Researcher: A lone tryptophan lies on a strand among the helices and loops of this site. The target is a bacterial ABM domain-containing protein, and the binder is a nanobody.

Target: MIARMWRGIATQERANEYVKHLQHSVFPELRQIDGFKGVYLLRRNSSEDIEFLVLTLWESMDAIRKFAGENPEVAVVAPTARALFREYDAEVKHFEIVLNL

Starting nanobody: QVQLQESGGGLVQAGGSLRLSCAAAGRTLSTYNMGWFRQAPGKEREFVGTMLRDTGSTYYADSVKGRFIISRDNAKNTVYLQMNSLKPEDTAVYYCAAYKDLSPGVDGPIYWGQGTQVTVSS

Here is the predicted structure of the unmutated complex.
Amino acid sequence: MIARMWRGIATQERANEYVKHLQHSVFPELRQIDGFKGVYLLRRNSSEDIEFLVLTLWESMDAIRKFAGENPEVAVVAPTARALFREYDAEVKHFEIVLNL
Amino acid sequence: QVQLQESGGGLVQAGGSLRLSCAAAGRTLSTYNMGWFRQAPGKEREFVGTMLRDTGSTYYADSVKGRFIISRDNAKNTVYLQMNSLKPEDTAVYYCAAYKDLSPGVDGPIYWGQGTQVTVSS
């Protein structure tokens, strides 16, 4: 099982709108993708901003490639991320899940 | 698949106003996030603003905030960009975009219009 990790920094004002957008528009469709196993949306304060870590769980790298294409490490930032985030990762990191307790 | 066509571009004097339209065929726009982008000669395409599909919330680049307004008419399947207090630096080809973001770091397909020229003279 694979964890796919992406990170961004939002202002306090934009942070709540981002959570609402993900909850109402993004996660419902994401849950329907074959090979999707779950998501953790993590938040912490970083200076005066809010750091988000989006951790999605997938059955395999093959499942990710079918949905993210041949270069799954390259983050292709949607216009909503450009609108809501001050900073965000240009690359996505993938991790093998070796333990899940 | 969404086919988008922009209209309403043209020549306008600085300080003037112009309204761009983006009409769709094939699919209902209300199920998409809608965006406006622009590209000046010799520059990369830059973000102007977006309207989120569920809430209708709008977000703008700092360079246009307070001057540009995105609105939507679901009955006409059309999205608008009202451009007020236009400046020569707003001169560009303006593109409408329809997209669905699946997750940060994951590109959904972006459907682009063909563009409409806006020229702001001093």
């Amino acid at each position: 099982m694979i964890a796919r990790m992406w990170r961004g920094i939002a202002t306090q004002e934009r942070a709540n709108e981002y959570v609402k957008h993900l909850q109402h528009s993004v996660f419902p469709e994401l849950r329907q993708i074959d090979g999707f196993k779950g998501v953790y949306l993590l938040r912490r304060n970083s200076s005066e901003d809010i750091e988000f870590l989006v951790l999605t769980l997938w059955e395999s790298m093959d499942a990710i490639r079918k949905f993210a294409g041949e270069n799954p490490e390259v983050a292709v930032v949607a216009p909503t991320a450009r609108a809501l985030f001050r900073e965000y990762d240009a690359e996505v990191k993938h991790f093998e899940i070796v333990l899940n307790l | 698949q969404v086919q988008l066509q922009e209209s309403g571009g043209g020549l306008v004097q600085a300080g003037g106003s112009l309204r761009l339209s983006c009409a769709a065929a094939g699919r209902t726009l209300s199920t998409y996030n809608m965006g406006w982008f622009r590209q000046a000669p010799g520059k990369e395409r830059e973000f102007v603003g977006t309207m989120l599909r569920d809430t209708g919330s709008t977000y703008y680049a700092d360079s246009v905030k307070g001057r540009f307004i995105i609105s939507r008419d679901n009955a006409k399947n059309t999205v608008y960009l009202q451009m007020n207090s236009l400046k020569p630096e707003d001169t560009a080809v303006y593109y409408c975009a329809a997209y669905k973001d699946l997750s940060p770091g994951v590109d959904g397909p972006i459907y682009w219009g063909q563009g409409t020229q806006v020229t702001v003279s001093s």

Modeller: That is the target's W6, with both chains numbered sequentially, not by an antibody scheme. Every structure and effect on binding here comes from computation, not experiment. Each round alters the incumbent, the best design so far. Substituted positions are always the binder's, and the residues they touch are the target's.

Researcher: Round one changes CDR3: Y to T at position 99, D to I at 101 and G to F at 105. Y99 rests on P79 and T80, D101 hydrogen-bonds to H21 and T80, and G105 grazes W6. Predicted binding stays about equal: true or false?

Modeller: False; it is predicted to be far worse, with no reliable pose. Isoleucine cannot supply aspartate's hydrogen bonds, and phenylalanine may crowd the target's strands.

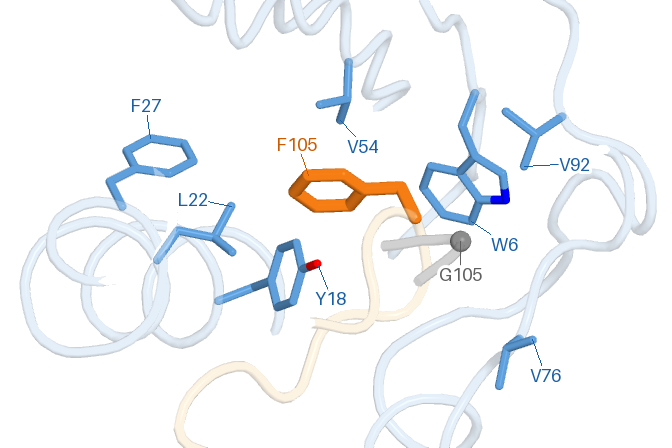
G to F at position 105 near target W6, Y18 and V76, with the old side chain gray, the new one orange and target residues blue. These views use one predicted model apiece and draw its polar contacts as dashes; a bond that most other predictions lack is treated as absent in the text.

Researcher: Next come Y to K at position 59 in CDR2 and S to T at 103 in CDR3. Y59 lies against R14, A83 and L84 and hydrogen-bonds to E17, while S103 skims V26, V54 and T56. How does binding compare?

Modeller: It is modelled as weaker, with uncertain placement. Lysine gives up the ring and may be repelled by the target's R14.

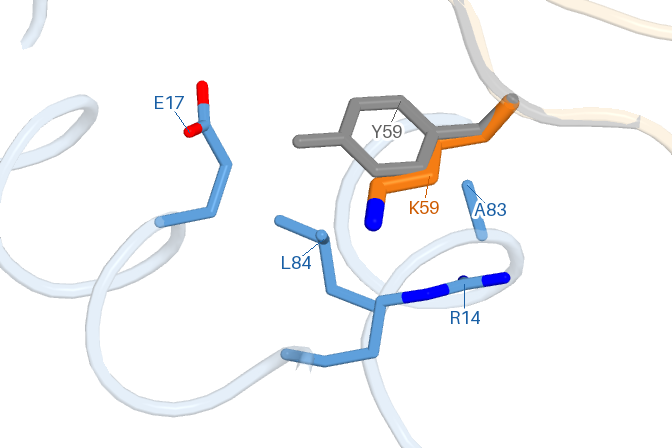
Y to K at position 59, overlaid on the incumbent's pose, with target R14, E17, A83 and L84.

Researcher: Take S to T at position 57 in CDR2, Y to M at 59 and D to G at 101. S57 and Y59 hydrogen-bond to E17, and D101 to H21 and T80. Up, down or flat?

Modeller: Down, in the prediction. No dependable pose emerges, but methionine and glycine both remove groups that bond to the target's helices, a plausible cost.

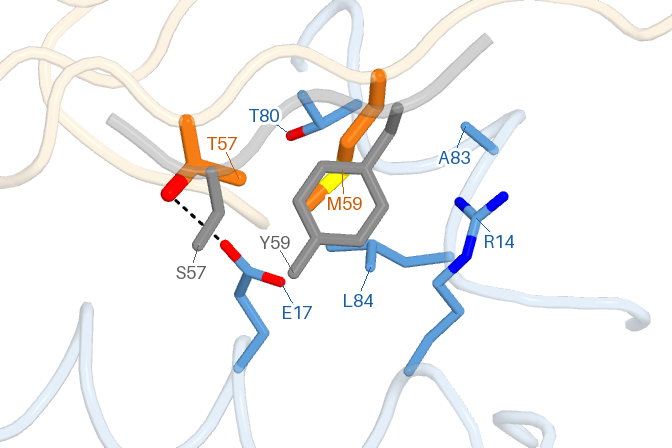
Y to M at position 59 and S to T at 57, with target R14, E17 and L84.

Researcher: Now T to N at position 55 in CDR2 and D to N at 107 in CDR3. T55 brushes E17, and D107 leans on V76. Is it true that binding stays about level?

Modeller: No, computed binding is worse. The pose is unresolved, and the old contacts offer no clear explanation.

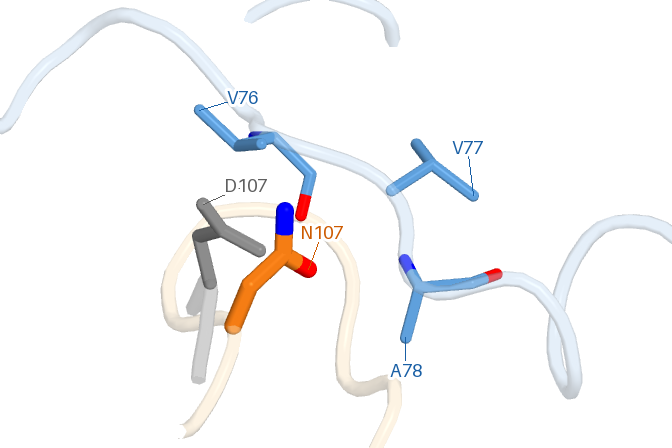
D to N at position 107, overlaid on the incumbent's pose, with target V76, V77 and A78.

Researcher: Round five makes D to S at position 101, P to Y at 104 and I to K at 110, all in CDR3. D101 bonds to H21 and T80, P104 nestles among W6, Y18, L22 and V54, and I110 just reaches P79. How does it bind?

Modeller: Far more weakly, by prediction, and without a settled pose. Tyrosine may be too large for proline's hydrophobic pocket, though its effect is not isolated.

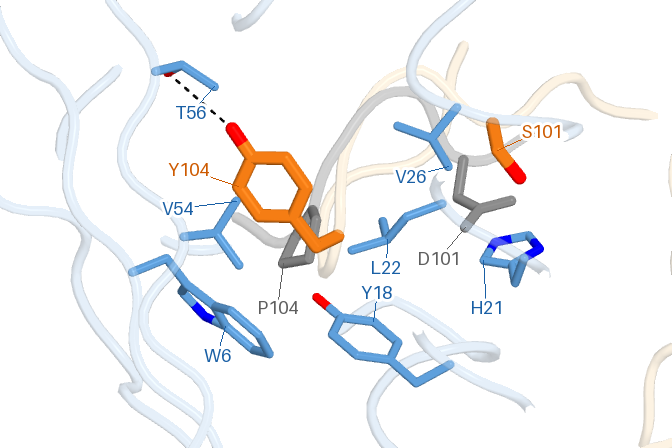
P to Y at position 104 and D to S at 101, with target W6, Y18, H21 and L22.

Researcher: Pair Y to T at position 99 with D to N at 107. Y99 covers P79 and T80, and D107 meets V76. Which way does binding move?

Modeller: The prediction goes down. New contacts are uncertain, but threonine probably covers less of that target helix than a ring does.

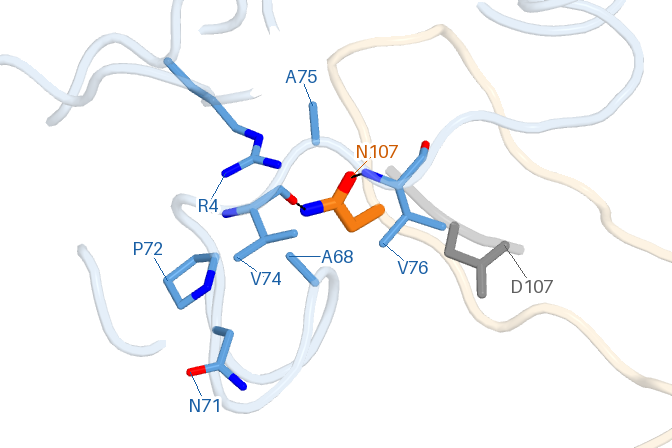
D to N at position 107, with target V74, A75 and V76.

Researcher: Consider D to T at position 101 and G to N at 105. D101 links H21 and T80, and G105 lightly touches R4, W6 and V92. About equal to the incumbent: true or false?

Modeller: False; expected binding is worse, with no trustworthy pose. Threonine may not reach both partners, and the loop may need glycine's flexibility.

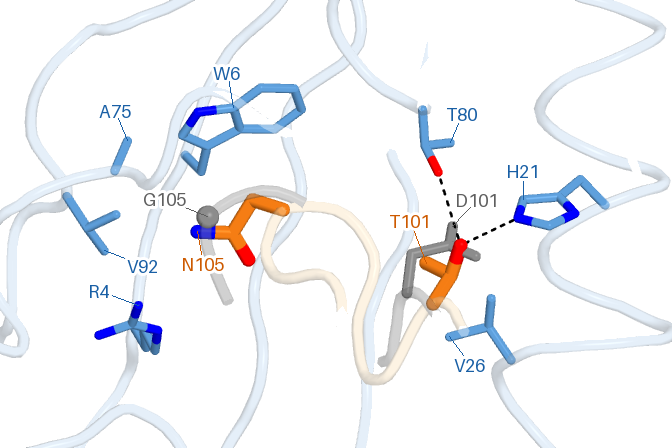
D to T at position 101 and G to N at 105, with target W6, H21 and T80.

Researcher: Round eight makes D to E at position 101 and D to I at 107. The first aspartate bonds to H21 and T80, and the second rests on V76. Describe the binding.

Modeller: It is predicted to be tighter, so this replaces the starting design as incumbent. E101 keeps both hydrogen bonds and reaches V26 and A78. I107 lies against V76 and A78, bonding backbone to backbone with V76. A longer acid and a hydrophobic side chain plausibly fit these nonpolar neighbours better, though neither earns separate credit. Elsewhere, binder D62 gains a salt bridge to R14, while binder R53 releases S25 and binder S57 loses its bond to E17.

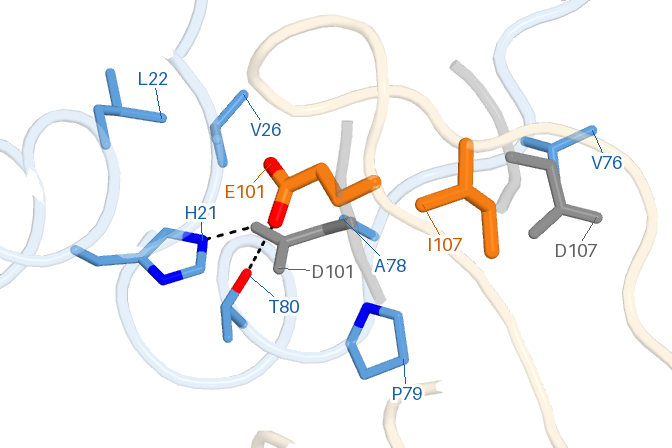
D to E at position 101 and D to I at 107, with target H21, V76, A78 and T80.

Researcher: Next are S to Y at position 57 and P to K at 109 in CDR3. S57 now has no steady partner, and P109 grazes F67. Up, down or flat?

Modeller: Up, as modelled, and both carry forward. Y57 only brushes E17, and K109 only brushes V76, so the contacts do not explain the gain.

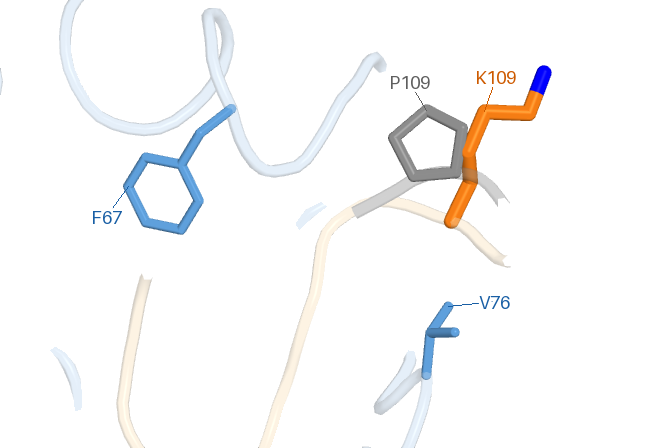
P to K at position 109, with target F67 and V76.

Researcher: Take L to P at position 102, V to A at 106 and I to A at 110, all in CDR3. In this incumbent, L102 meets E29 and I33, V106 sits among W6, A75, V76 and V92, and I110 touches V76 and P79. Is binding about equal?

Modeller: No, it is computed to be far worse. P102 and A106 contact F67 instead, and A110 has no steady partner. Despite new backbone bonds to target V76, binder E101 loses its bond to T80. The smaller side chains probably leave hydrophobic surface uncovered.

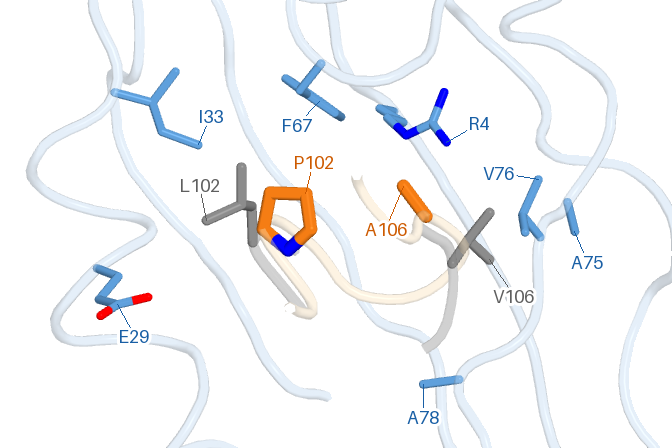
V to A at position 106 and L to P at 102, with target E29, F67 and V76.

Researcher: Now Y to A at position 99, E to D at 101 and L to F at 102. Y99 rests on P79, E101 bonds to H21 and T80, and L102 touches E29 and I33. How does this compare?

Modeller: Predicted binding is much weaker, and the placement unclear. Losing the ring at 99 and shortening the acid could both contribute.

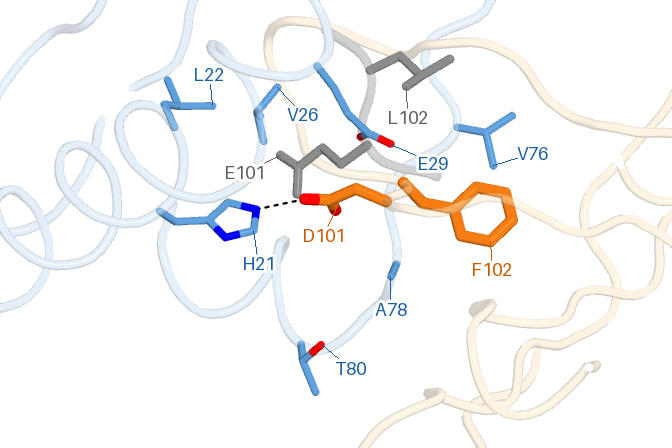
E to D at position 101 and L to F at 102, with target H21, E29 and T80.

Researcher: Round twelve makes D to R at position 54 in CDR2 and V to I at 106. D54 skims H24 and S25, and V106 contacts W6, A75, V76 and V92. Up, down or flat?

Modeller: Sharply down, in the model. R54 bonds to the backbone of H24 and lies along S25, P28 and E29, but I106 keeps only W6 and A75, and binder I110 loses V76. The pocket may fit valine closely, although arginine could also be responsible.

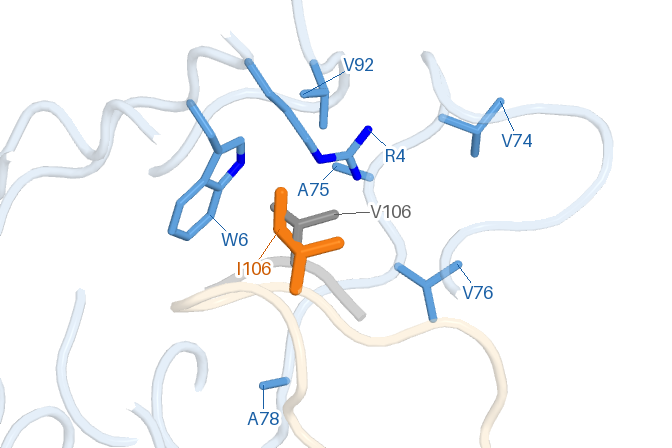
V to I at position 106, with target W6, A75, V76 and V92.

Researcher: Consider Y to H at position 57, Y to R at 99 and G to L at 105. Y57 grazes E17, Y99 covers P79, and the backbone of G105 now hydrogen-bonds to Y18 and A78. Binding holds level: true or false?

Modeller: False; it is expected to be far worse, with no reliable pose. Leucine may disrupt glycine's close backbone approach, consistent with the other replacements there.

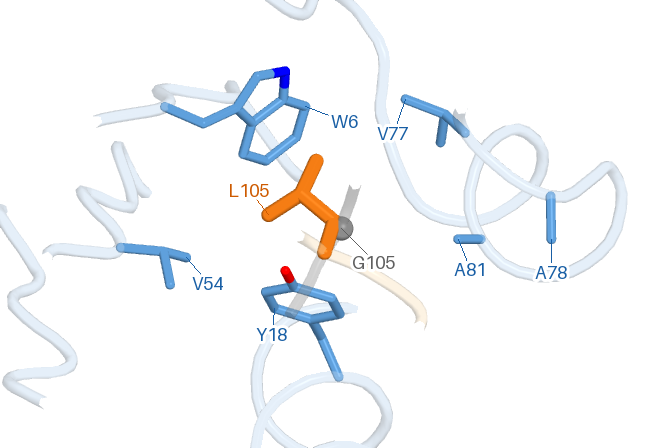
G to L at position 105, with target W6, Y18 and A78.

Researcher: Next, D to S at position 54, E to D at 101 and I to D at 107. D54 brushes H24 and S25, E101 links H21 and T80, and I107 lies on V76 and A78. Describe the binding.

Modeller: It is modelled as far weaker, with the pose unresolved. Restoring both aspartates probably gives up the reach and hydrophobic contact gained in round eight.

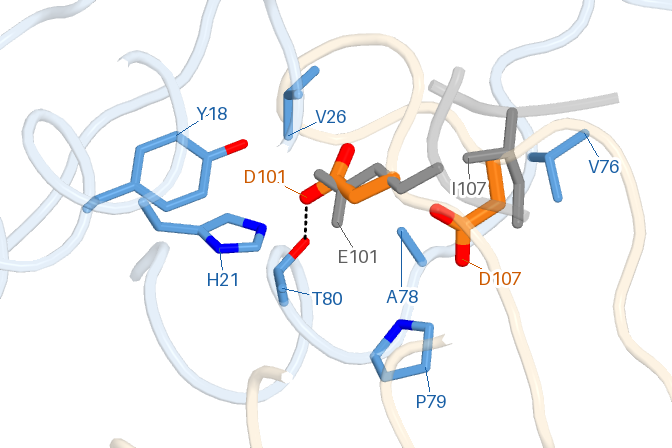
E to D at position 101 and I to D at 107, with target H21, V76, A78 and T80.

Researcher: Take D to G at position 54 and G to D at 108 in CDR3. D54 lightly touches H24 and S25, as G108 does F67, A68 and V76. Which way does binding go?

Modeller: Steeply down, by prediction. G54 has no steady partner, and D108 merely skims F67. In the binder's framework, F37 loses R82 and D62 loses its salt bridge to R14. Moving a glycine and a charge between loops may shift the whole binder.

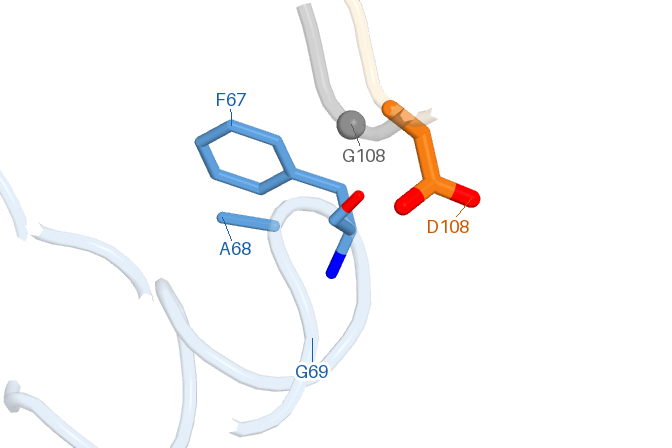
G to D at position 108, with target F67, A68 and G69.

Researcher: Now Y to H at position 57 and Y to V at 59. Y57 just reaches E17, and Y59 covers T80, A83 and L84. Is it true that they bind about as well as the incumbent?

Modeller: No, computed binding is far worse, without a dependable pose. Valine, like lysine and methionine before it, probably cannot replace the broad ring at 59.

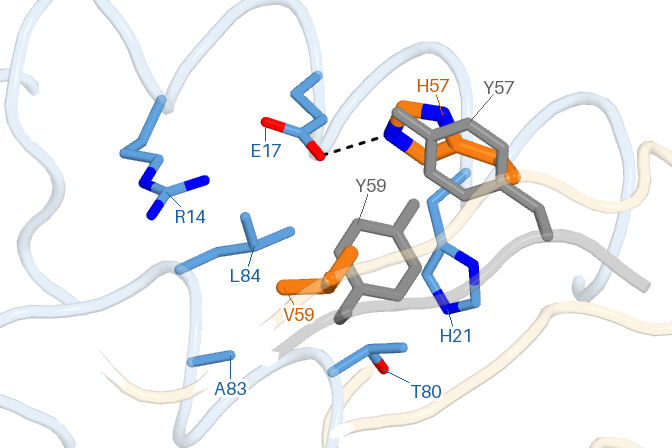
Y to V at position 59 and Y to H at 57, with target E17, T80, A83 and L84.

Researcher: Round seventeen makes T to I at position 28 in CDR1, Y to W at 57 and G to R at 108. T28 has no steady contact, Y57 grazes E17, and G108 brushes F67, A68 and V76. How does it compare?

Modeller: It is predicted to bind more tightly and becomes the incumbent. W57 lies against K20 and H24, R108 hydrogen-bonds to the backbone of K66, and I28 still lacks a partner. Binder D54 gains a bond to S25, while CDR3 sheds some contact with target I33 and V76. The larger ring and long arginine plausibly reach new surface, but their shares are unknown.

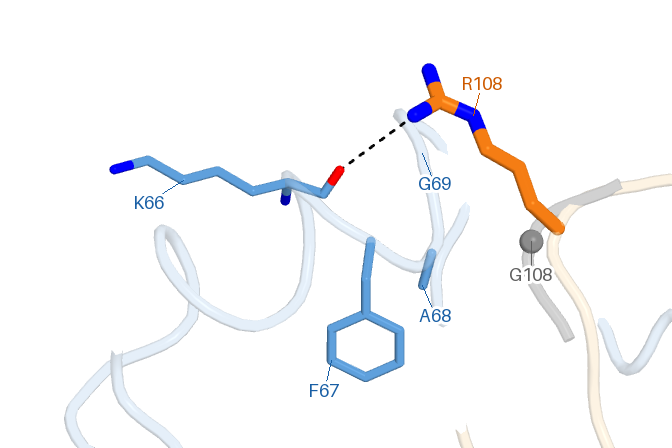
G to R at position 108, with target K66, F67 and A68.

Researcher: Consider W to D at position 57 and R to D at 108. W57 rests on K20 and H24, and R108 bonds to the backbone of K66. Up, down or flat?

Modeller: Down, as modelled. D57 has no steady contact, and D108 settles against F67 and A68 without the hydrogen bond. Aspartate offers neither a broad face nor a donor for a backbone carbonyl, which may explain the drop.

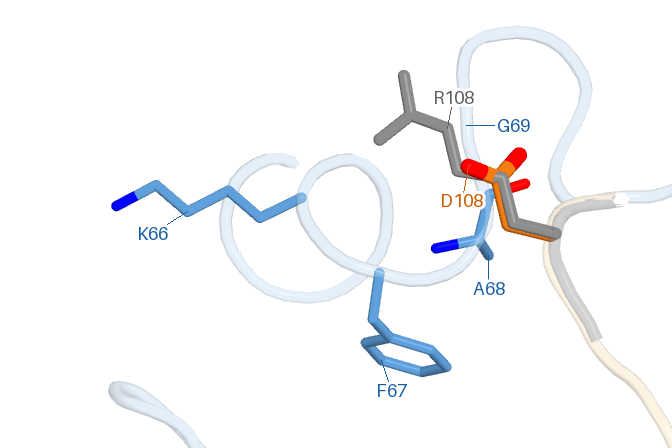
R to D at position 108, with target K66, F67 and A68.

Researcher: Which design is best overall?

Modeller: The one from round seventeen, predicted to bind far better than the start. It carries I28, W57, E101, I107, R108 and K109.

Final nanobody: QVQLQESGGGLVQAGGSLRLSCAAAGRILSTYNMGWFRQAPGKEREFVGTMLRDTGWTYYADSVKGRFIISRDNAKNTVYLQMNSLKPEDTAVYYCAAYKELSPGVIRKIYWGQGTQVTVSS

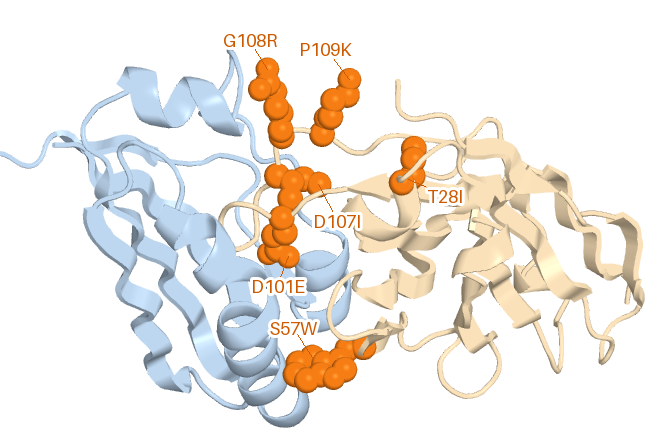
The final complex, with the target pale blue, the binder pale orange and side chains that differ from the start as orange spheres.

Researcher: What does this target want from a binder?

Modeller: The predictions favor a CDR3 that combines hydrogen bonds with closely fitted hydrophobic side chains. Glutamate at 101 links target H21 and T80. Compact proline at 104 meets L22, V26 and V54, and valine at 106 meets W6, A75 and V92. Glycine at 105 and isoleucine at 107 pair their backbones with the target loop at A78 and V76.

Around that core, they favor tyrosines at 59 and 99 on the target helix from P79 to L84, supported by binder F37, F47 and I110. Tryptophan at 57 covers K20 and H24, and arginine at 108 reaches the backbone of K66.

Because substitutions always come in groups, each preference is an inference. With that caution, the predictions disfavor shortening the acid at 101, enlarging 104 or 105, resizing 106, removing the rings at 59 or 99, and placing aspartate at 57, 107 or 108.